Refining a minibinder against a Catenulispora glyoxalase

The starting design is a helical minibinder of 89 residues, modelled against a glyoxalase from Catenulispora. All structures here are computed rather than measured, and so is every verdict on whether a change strengthens, weakens or maintains binding.

Target sequence: MTALALDHVGINVPETSFPFWQELLRHLGASLELDGNHFDAHISDGTFLCVTATKEPHAGAGYHRRRTGLSHLALRLRTREDVAALVSDFLEPRGIKPLYGGPTDYDYAPGYFALYFEDPSRLKIEIMTSKVQA

Starting binder sequence: QTPEEFAEELLRAIEEELRRLQAMAPELTEDERQIVRNLFRALREGKIPGMEVLYDPDYSPEEKMMLLEEQAEMIMRRLREMERRARRR

Predicted structure:
Amino acid sequence: MTALALDHVGINVPETSFPFWQELLRHLGASLELDGNHFDAHISDGTFLCVTATKEPHAGAGYHRRRTGLSHLALRLRTREDVAALVSDFLEPRGIKPLYGGPTDYDYAPGYFALYFEDPSRLKIEIMTSKVQA
Amino acid sequence: QTPEEFAEELLRAIEEELRRLQAMAPELTEDERQIVRNLFRALREGKIPGMEVLYDPDYSPEEKMMLLEEQAEMIMRRLREMERRARRR
């Protein structure tokens, strides 16, 4: 039970979204190991995200978050201030509109504060903090 | 079905689940009871997260429906998880 941990997740993104993921994850402080159409982003102790640009013959299907597959990805930051700062520091300069009016408290969990937005293919991204793991 | 009618349906489902949780108050932790109180307040004040999309002109009706459904699914999942934990106590 306590031995199970997430080691990594791999996602395939459209070529048009690949630079976005590099910029976002670097901005969030991840160390990136880039190799062509792929990189590993080190998120926390031992956990990493693999991001691959989808290539032919598989690129034509596209992405949609309501189809079978990845519906969204959630990443945790340490403080509410870090979550809120992402709007001014990353989203606004890129013209990205936050979903649901921007970061807000989700009163159904202790201290849960979350910002939702989309990558260029409308993959839903959640950046949050909460008191649960503190 | 309009986004407004859909939102009303989703809010009714959330309220029904909150009423079930309220009836189970002795089996809830104090933190869980506070969450239930907070969500009832949000319902009364029209502040359930996600409902503001109804008034955003940037979204088509189809986009509003998708965004409303996604938020309601998350809220309901968490409430039903709370209910399951309470039943095991």

The binder sits mostly on target loops. Its fourth helix runs from a basic patch (Arg65, Arg66, Arg122 and Lys124), which it meets with glutamates, across Leu99 and Tyr100 to Tyr106 and Tyr108. The second and third helices also reach these tyrosines, while the binder's loop residues Asp56 and Asp58 pair with the target's Lys97. Each variant is built on the running best and compared with it.

The first variant, Q71Y/E81A, scores below the starting design. The binder's Gln71, in the fourth helix, lies against the target's Tyr100 and hydrogen-bonds to Tyr106, whereas Glu81 has no lasting contact. The variant cannot be placed reliably, and neither change can be singled out as the cause.

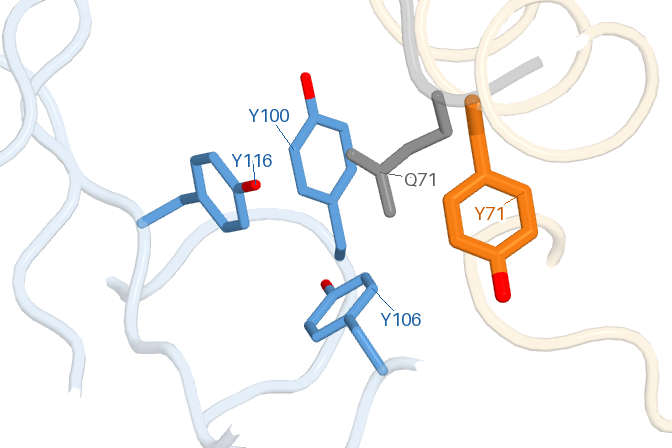
Q71Y near Tyr100, Tyr106 and Tyr116, with the old side chain gray, the new one orange and target residues blue. Throughout, dashed lines are the polar contacts of just the one model drawn; the description keeps to bonds found in a majority of the models.

N38R/E73Q comes out behind in the prediction. The binder's Asn38, in the second helix, only grazes the target's Asp107, and Glu73 forms a salt bridge with Arg66. Giving up that charge pair may matter, but the changes come together and the new binding position is uncertain.

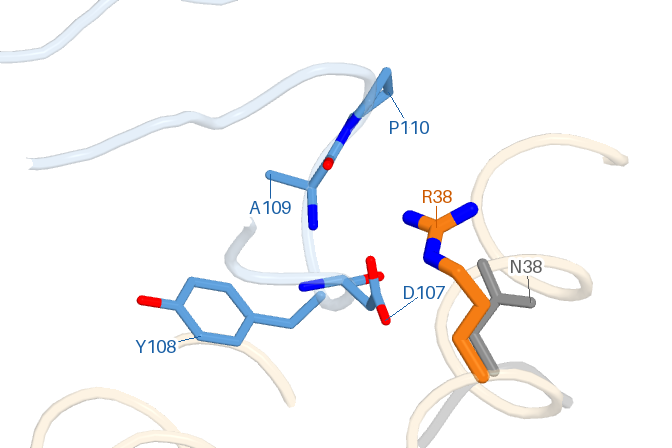
N38R, overlaid on the earlier pose, with the target's Asp107 to Pro110.

Y59R/I75M scores about level with the start. The binder's loop residue Tyr59 skims the target from Lys97 to Tyr100, and arginine there brings a like charge near Arg122. Met75 gives up the contact Ile75 has with the target's Tyr108. Other contacts shift toward Tyr100 and Asp107, perhaps offsetting the losses.

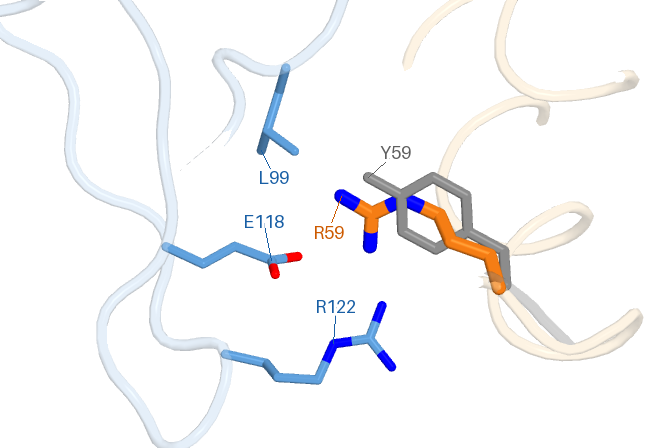
Y59R with the target's Leu99, Glu118 and Arg122, the old binder overlaid on the new pose.

For Y59R alone, the predicted effect is neutral. The arginine brushes the target's Lys97, Leu99 and Glu118. Again the binder gains contact with Tyr100 and Asp107 and loses some with Tyr106 and Tyr108. Neither side chain at position 59 seems to contribute much, and the starting design stays.

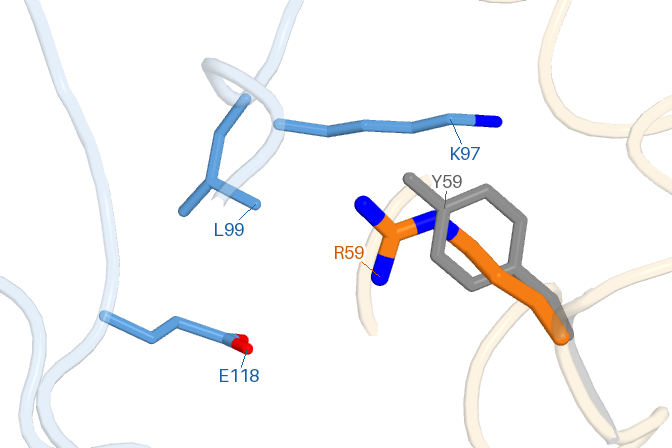
Y59R with the target's Lys97, Leu99 and Glu118, the old binder overlaid on the new pose.

F40L/E52N scores above the start and becomes the running best. Binder position 40 makes no sustained target contact with either side chain. In the third helix, Asn52 rests against the target's Tyr100 as Glu52 does, and adds a hydrogen bond to its backbone. That bond is a plausible source of the gain, though the two changes are never separated. Meanwhile, the binder's Val53 slips off Tyr100 and Gln71 loses its bond to Tyr106.

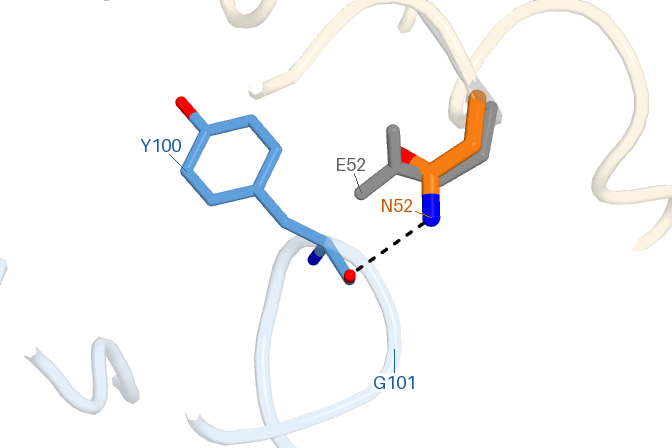
E52N beside the target's Tyr100 and Gly101.

M74E comes out ahead in the prediction and is carried forward. Methionine and glutamate at this fourth-helix position both lie against the target's Tyr108, so the local contact does not explain the gain. The second helix, however, settles differently: the binder's Asp31 reaches Pro110, Ile35 moves from Tyr108 to Ala109, and Asn38 hydrogen-bonds to Asp107. The benefit may be indirect.

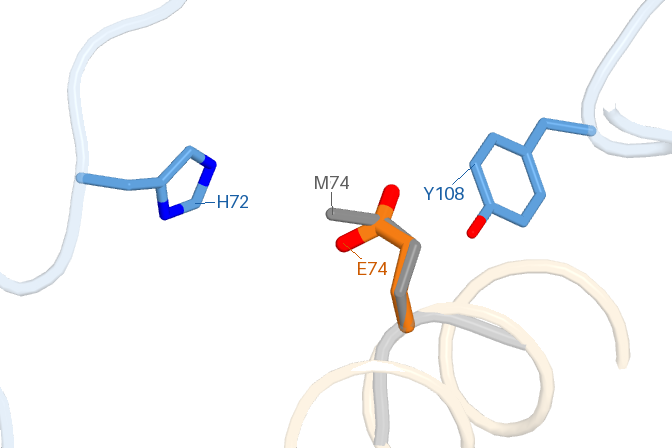
M74E with the target's His72 and Tyr108.

The predicted effect of E63Y/E69R is negative. The binder's Glu63 and Glu69 form salt bridges with the target's Arg122 and Arg66, respectively. Tyr63 still leans on Arg122 and hydrogen-bonds to Glu118, but carries no charge, while Arg69 puts a positive charge beside Arg66. Together they probably spoil the electrostatic match to the basic patch.

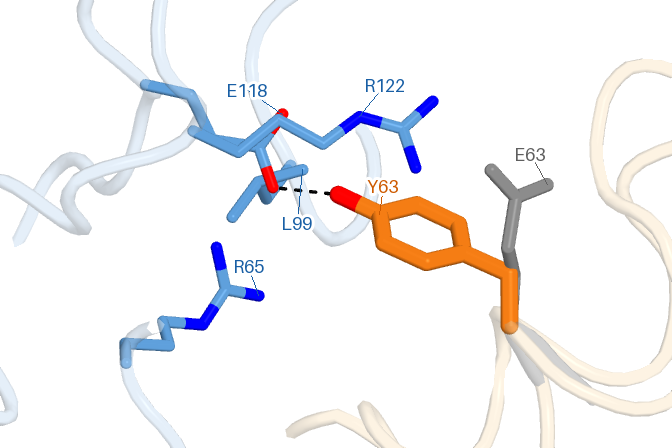
E63Y among the target's Arg65, Leu99, Glu118 and Arg122.

N38D scores far below the running best. The binder's Asn38 now touches and hydrogen-bonds to the target's Asp107, and the variant yields no trustworthy pose. Aspartate has nearly the same shape, but it lacks the amide's hydrogen-bond donor and would face another negative charge, a likely reason for the drop.

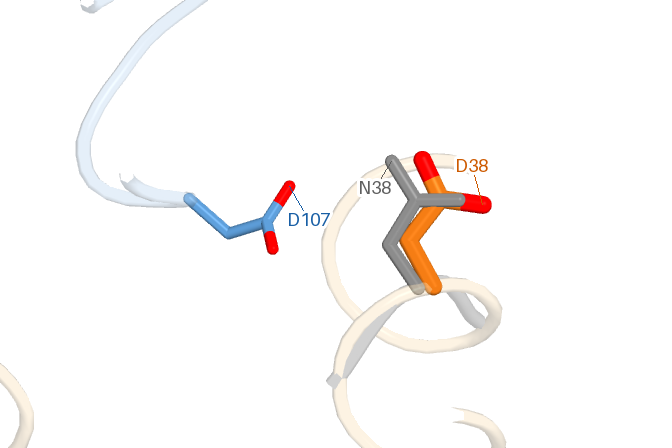
N38D, overlaid on the earlier pose, beside the target's Asp107.

L67R falls far behind in the prediction. The binder's Leu67, in the fourth helix, nestles against the target's Leu99 and Tyr100, with a backbone hydrogen bond to the latter. The arginine variant has no dependable placement. A long, charged side chain presumably suits this hydrophobic spot poorly, especially with Arg65 nearby.

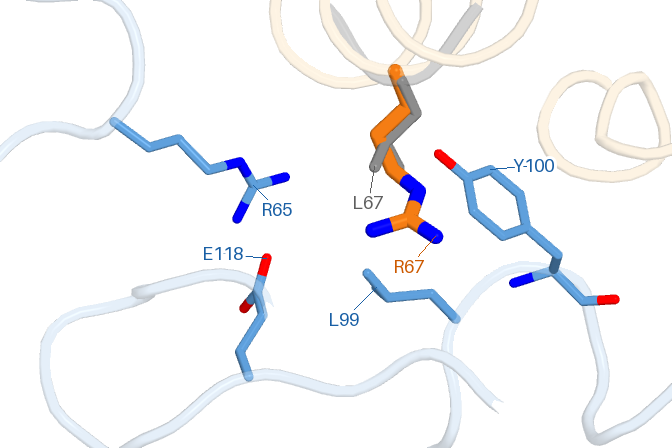
L67R, overlaid on the earlier pose, with the target's Arg65, Leu99, Tyr100 and Glu118.

For I35H/M66Q, the predicted effect is strongly negative. The binder's Ile35 lies against the target's Asp107 and Ala109. Histidine bonds to the Asp107 backbone and touches Tyr108 instead of Ala109, and the binder's Asp31 leaves Pro110. Gln66 stays against the target's Arg66, as Met66 does. Both changes make a hydrophobic position more polar, and either could be responsible.

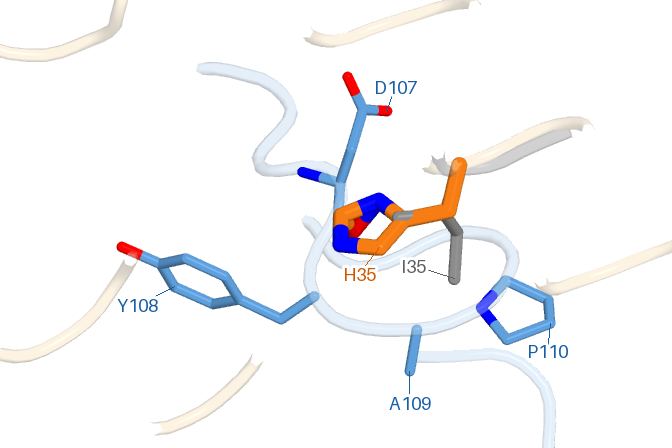
I35H along the target's Asp107 to Pro110.

Q71Y, this time alone, scores above the running best and is kept. By now the binder's Gln71 touches the target's Tyr100 and hydrogen-bonds to Tyr108. Tyrosine trades that bond for contact across Tyr100, Tyr106 and Tyr108, suggesting that a broad ring fills this aromatic cluster better. The binder's Ile35 also reaches Pro110, and Ile75 meets Tyr108. The first variant contains the same change, but with E81A and on a different background, so a paired result need not foretell a single change's effect.

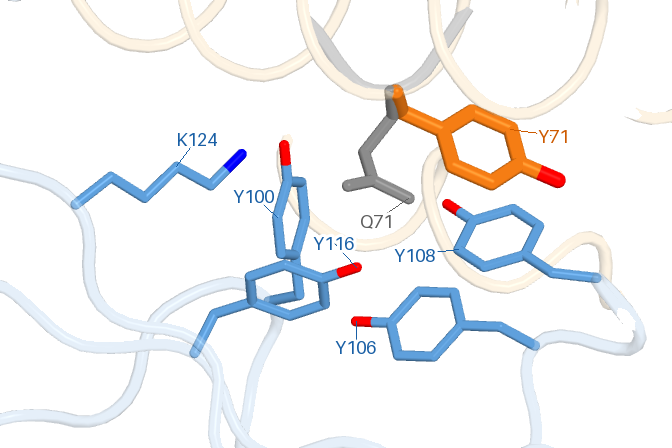
Q71Y with the target's Tyr100, Tyr106, Tyr108, Tyr116 and Lys124.

E74P scores well below this new running best. Proline loses the contact Glu74 makes with the target's Tyr108, and the second helix lets go of Ala109 and Pro110. With no backbone amide hydrogen, proline may also distort the fourth helix. New contacts with the target's Thr104 and Arg66 do not compensate.

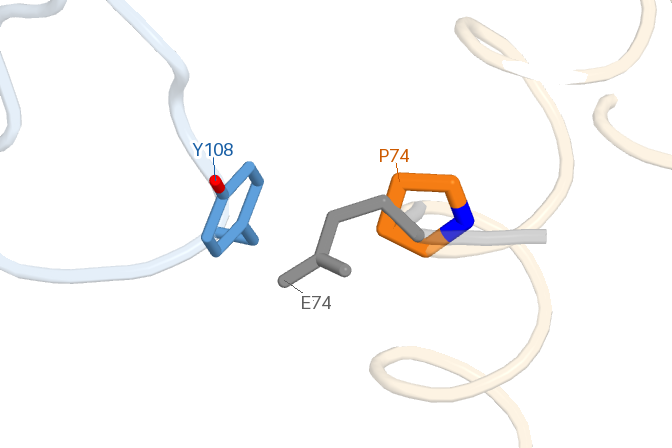
E74P beside the target's Tyr108.

L67V/E74Q comes out far behind in the prediction. The binder's Val67 still touches the target's Leu99 and Tyr100, but the backbone hydrogen bond is gone. Gln74 turns from Tyr108 toward Tyr100 and Tyr106, hydrogen-bonding to the latter. The whole binder shifts, gaining loop contacts with Glu118 and Arg122 while losing second-helix contacts with Asp107, Ala109 and Pro110. The cost cannot be divided between the changes.

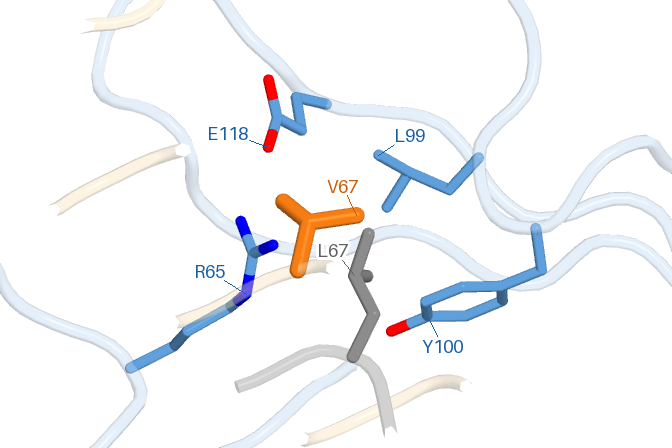
L67V with the target's Arg65, Leu99, Tyr100 and Glu118.

D56S leaves the prediction essentially unchanged and is not adopted. Serine abandons the salt bridge between the binder's Asp56 and the target's Lys97, and a few contacts shuffle elsewhere. This bridge appears dispensable, perhaps because the binder's Asp58 remains to pair with the same lysine.

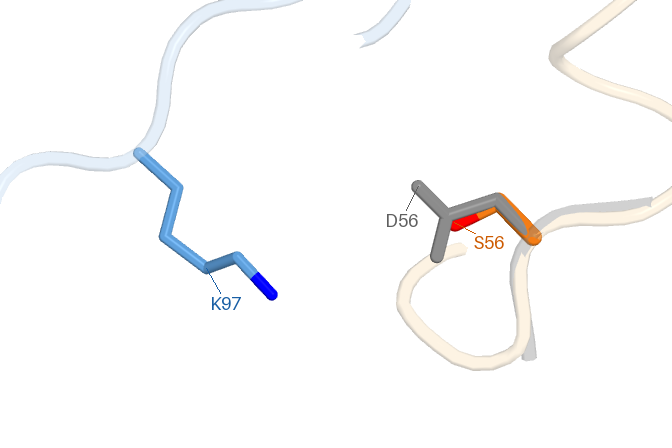
D56S near the target's Lys97.

E70A has a large negative predicted effect. The binder's Glu70, in the fourth helix, lies along the target's Arg65 and Arg66 and forms salt bridges with Arg65 and Lys124. With alanine, no convincing complex emerges. Removing both the charge and the reach of this side chain probably takes away a central anchor.

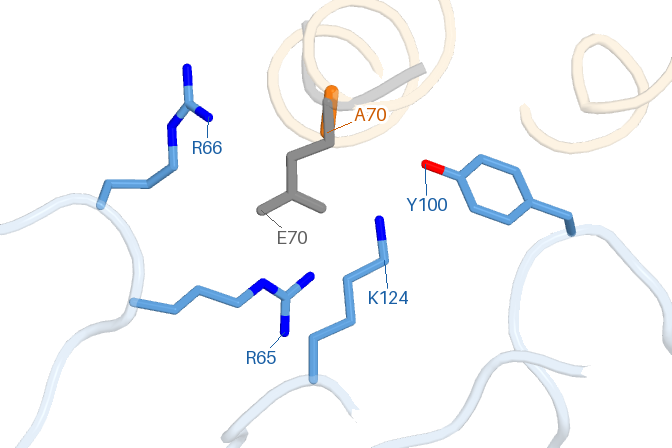
E70A, overlaid on the earlier pose, with the target's Arg65, Arg66, Tyr100 and Lys124.

I35V scores on a par with the running best, which stays in place. Valine is a carbon shorter than isoleucine but keeps the contacts with the target's Asp107, Ala109 and Pro110. Either branched hydrophobic side chain seems enough to cover this loop.

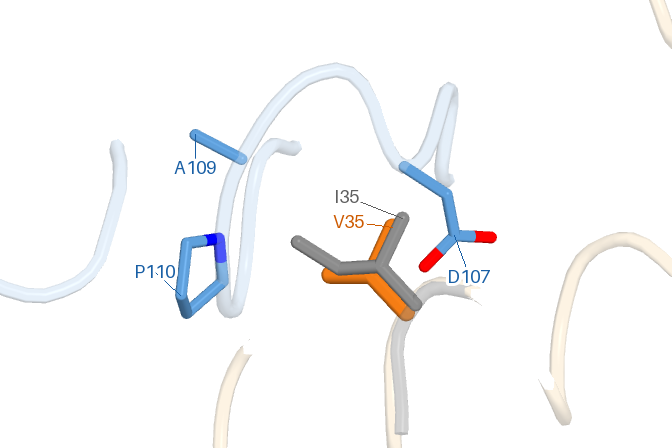
I35V against the target's Asp107, Ala109 and Pro110.

With E74F, the design drops far behind in the prediction. Phenylalanine touches the target's Tyr108 just as glutamate does, but the binder's Ile35 loses Pro110 and Asn38 no longer rests against Asp107. Contact with Tyr108 is evidently not sufficient. Across the variants at position 74, glutamate goes with the best seating of the second helix, though the contacts do not reveal why.

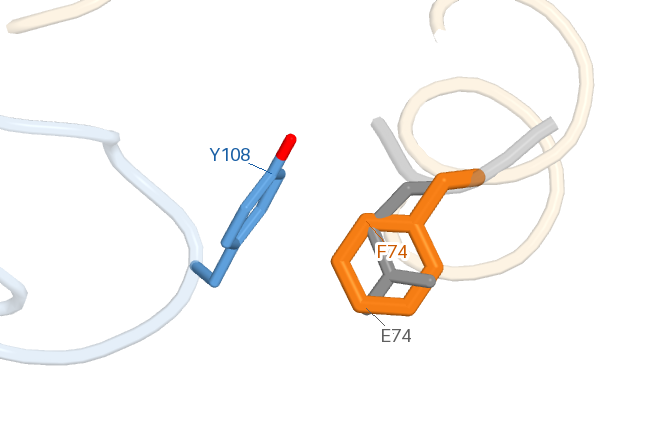
E74F beside the target's Tyr108.

L67Q scores far below the running best. Glutamine keeps touching the target's Leu99 and Tyr100 but loses the backbone hydrogen bond, and the second helix withdraws from Ala109 and Pro110 despite new contacts elsewhere. Taken with the arginine and valine variants, this suggests that both leucine's shape and its hydrophobicity help position the binder.

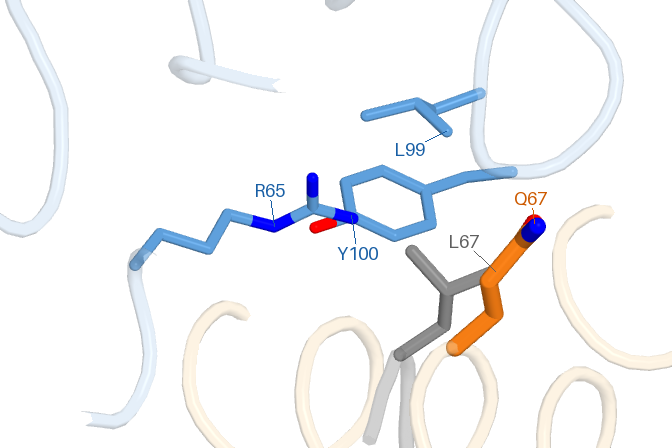
L67Q with the target's Arg65, Leu99 and Tyr100.

The predicted effect of D58N is negative. The binder's Asp58 forms a salt bridge with the target's Lys97, which the neutral asparagine only grazes. Set beside D56S, this suggests that Asp58 is the more important of the lysine's partners.

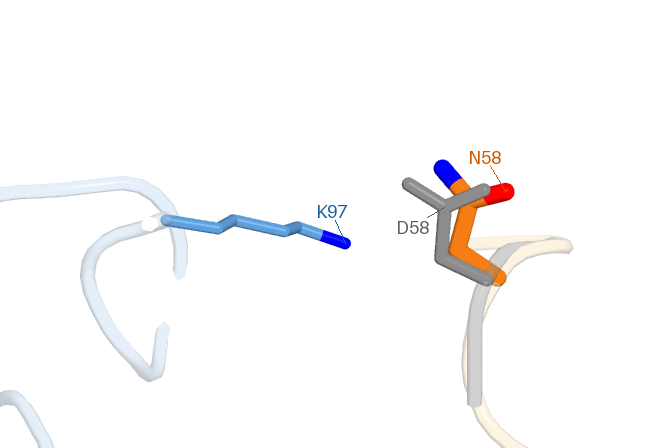
D58N near the target's Lys97.

The best design overall carries F40L/E52N/Q71Y/M74E. It scores far above the start, and its interface is predicted with confidence.

Final binder sequence: QTPEEFAEELLRAIEEELRRLQAMAPELTEDERQIVRNLLRALREGKIPGMNVLYDPDYSPEEKMMLLEEYAEEIMRRLREMERRARRR

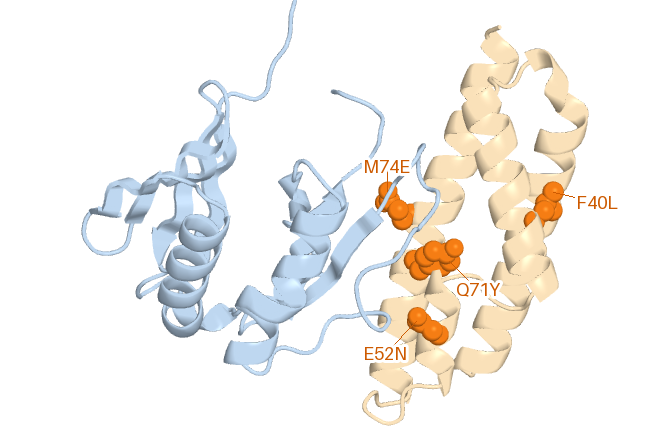
The final complex, with the target pale blue, the binder pale orange and side chains that differ from the start shown as orange spheres.

Against this target, the predictions favor a hydrophobic and aromatic center flanked by acidic residues. The binder's Leu67 covers the target's Leu99 and Tyr100, Tyr71 spans the tyrosine cluster, and Glu74 sits by Tyr108. On the basic side, the clearest preferences are for the binder's Glu70 facing Arg65 and Lys124, and Asp58 facing Lys97. Glutamates at binder positions 63, 69 and 73, and asparagine at 52 bonding to the Tyr100 backbone, are supported only by paired changes. The target's loop from Asp107 to Pro110 is best met by a neutral hydrogen-bond donor at binder position 38 and isoleucine or valine at 35, while positions 56 and 59 show some freedom. The predictions argue against placing like charges face to face, removing the charge at 58 or 70, putting polar side chains at 67, and using proline or phenylalanine at 74.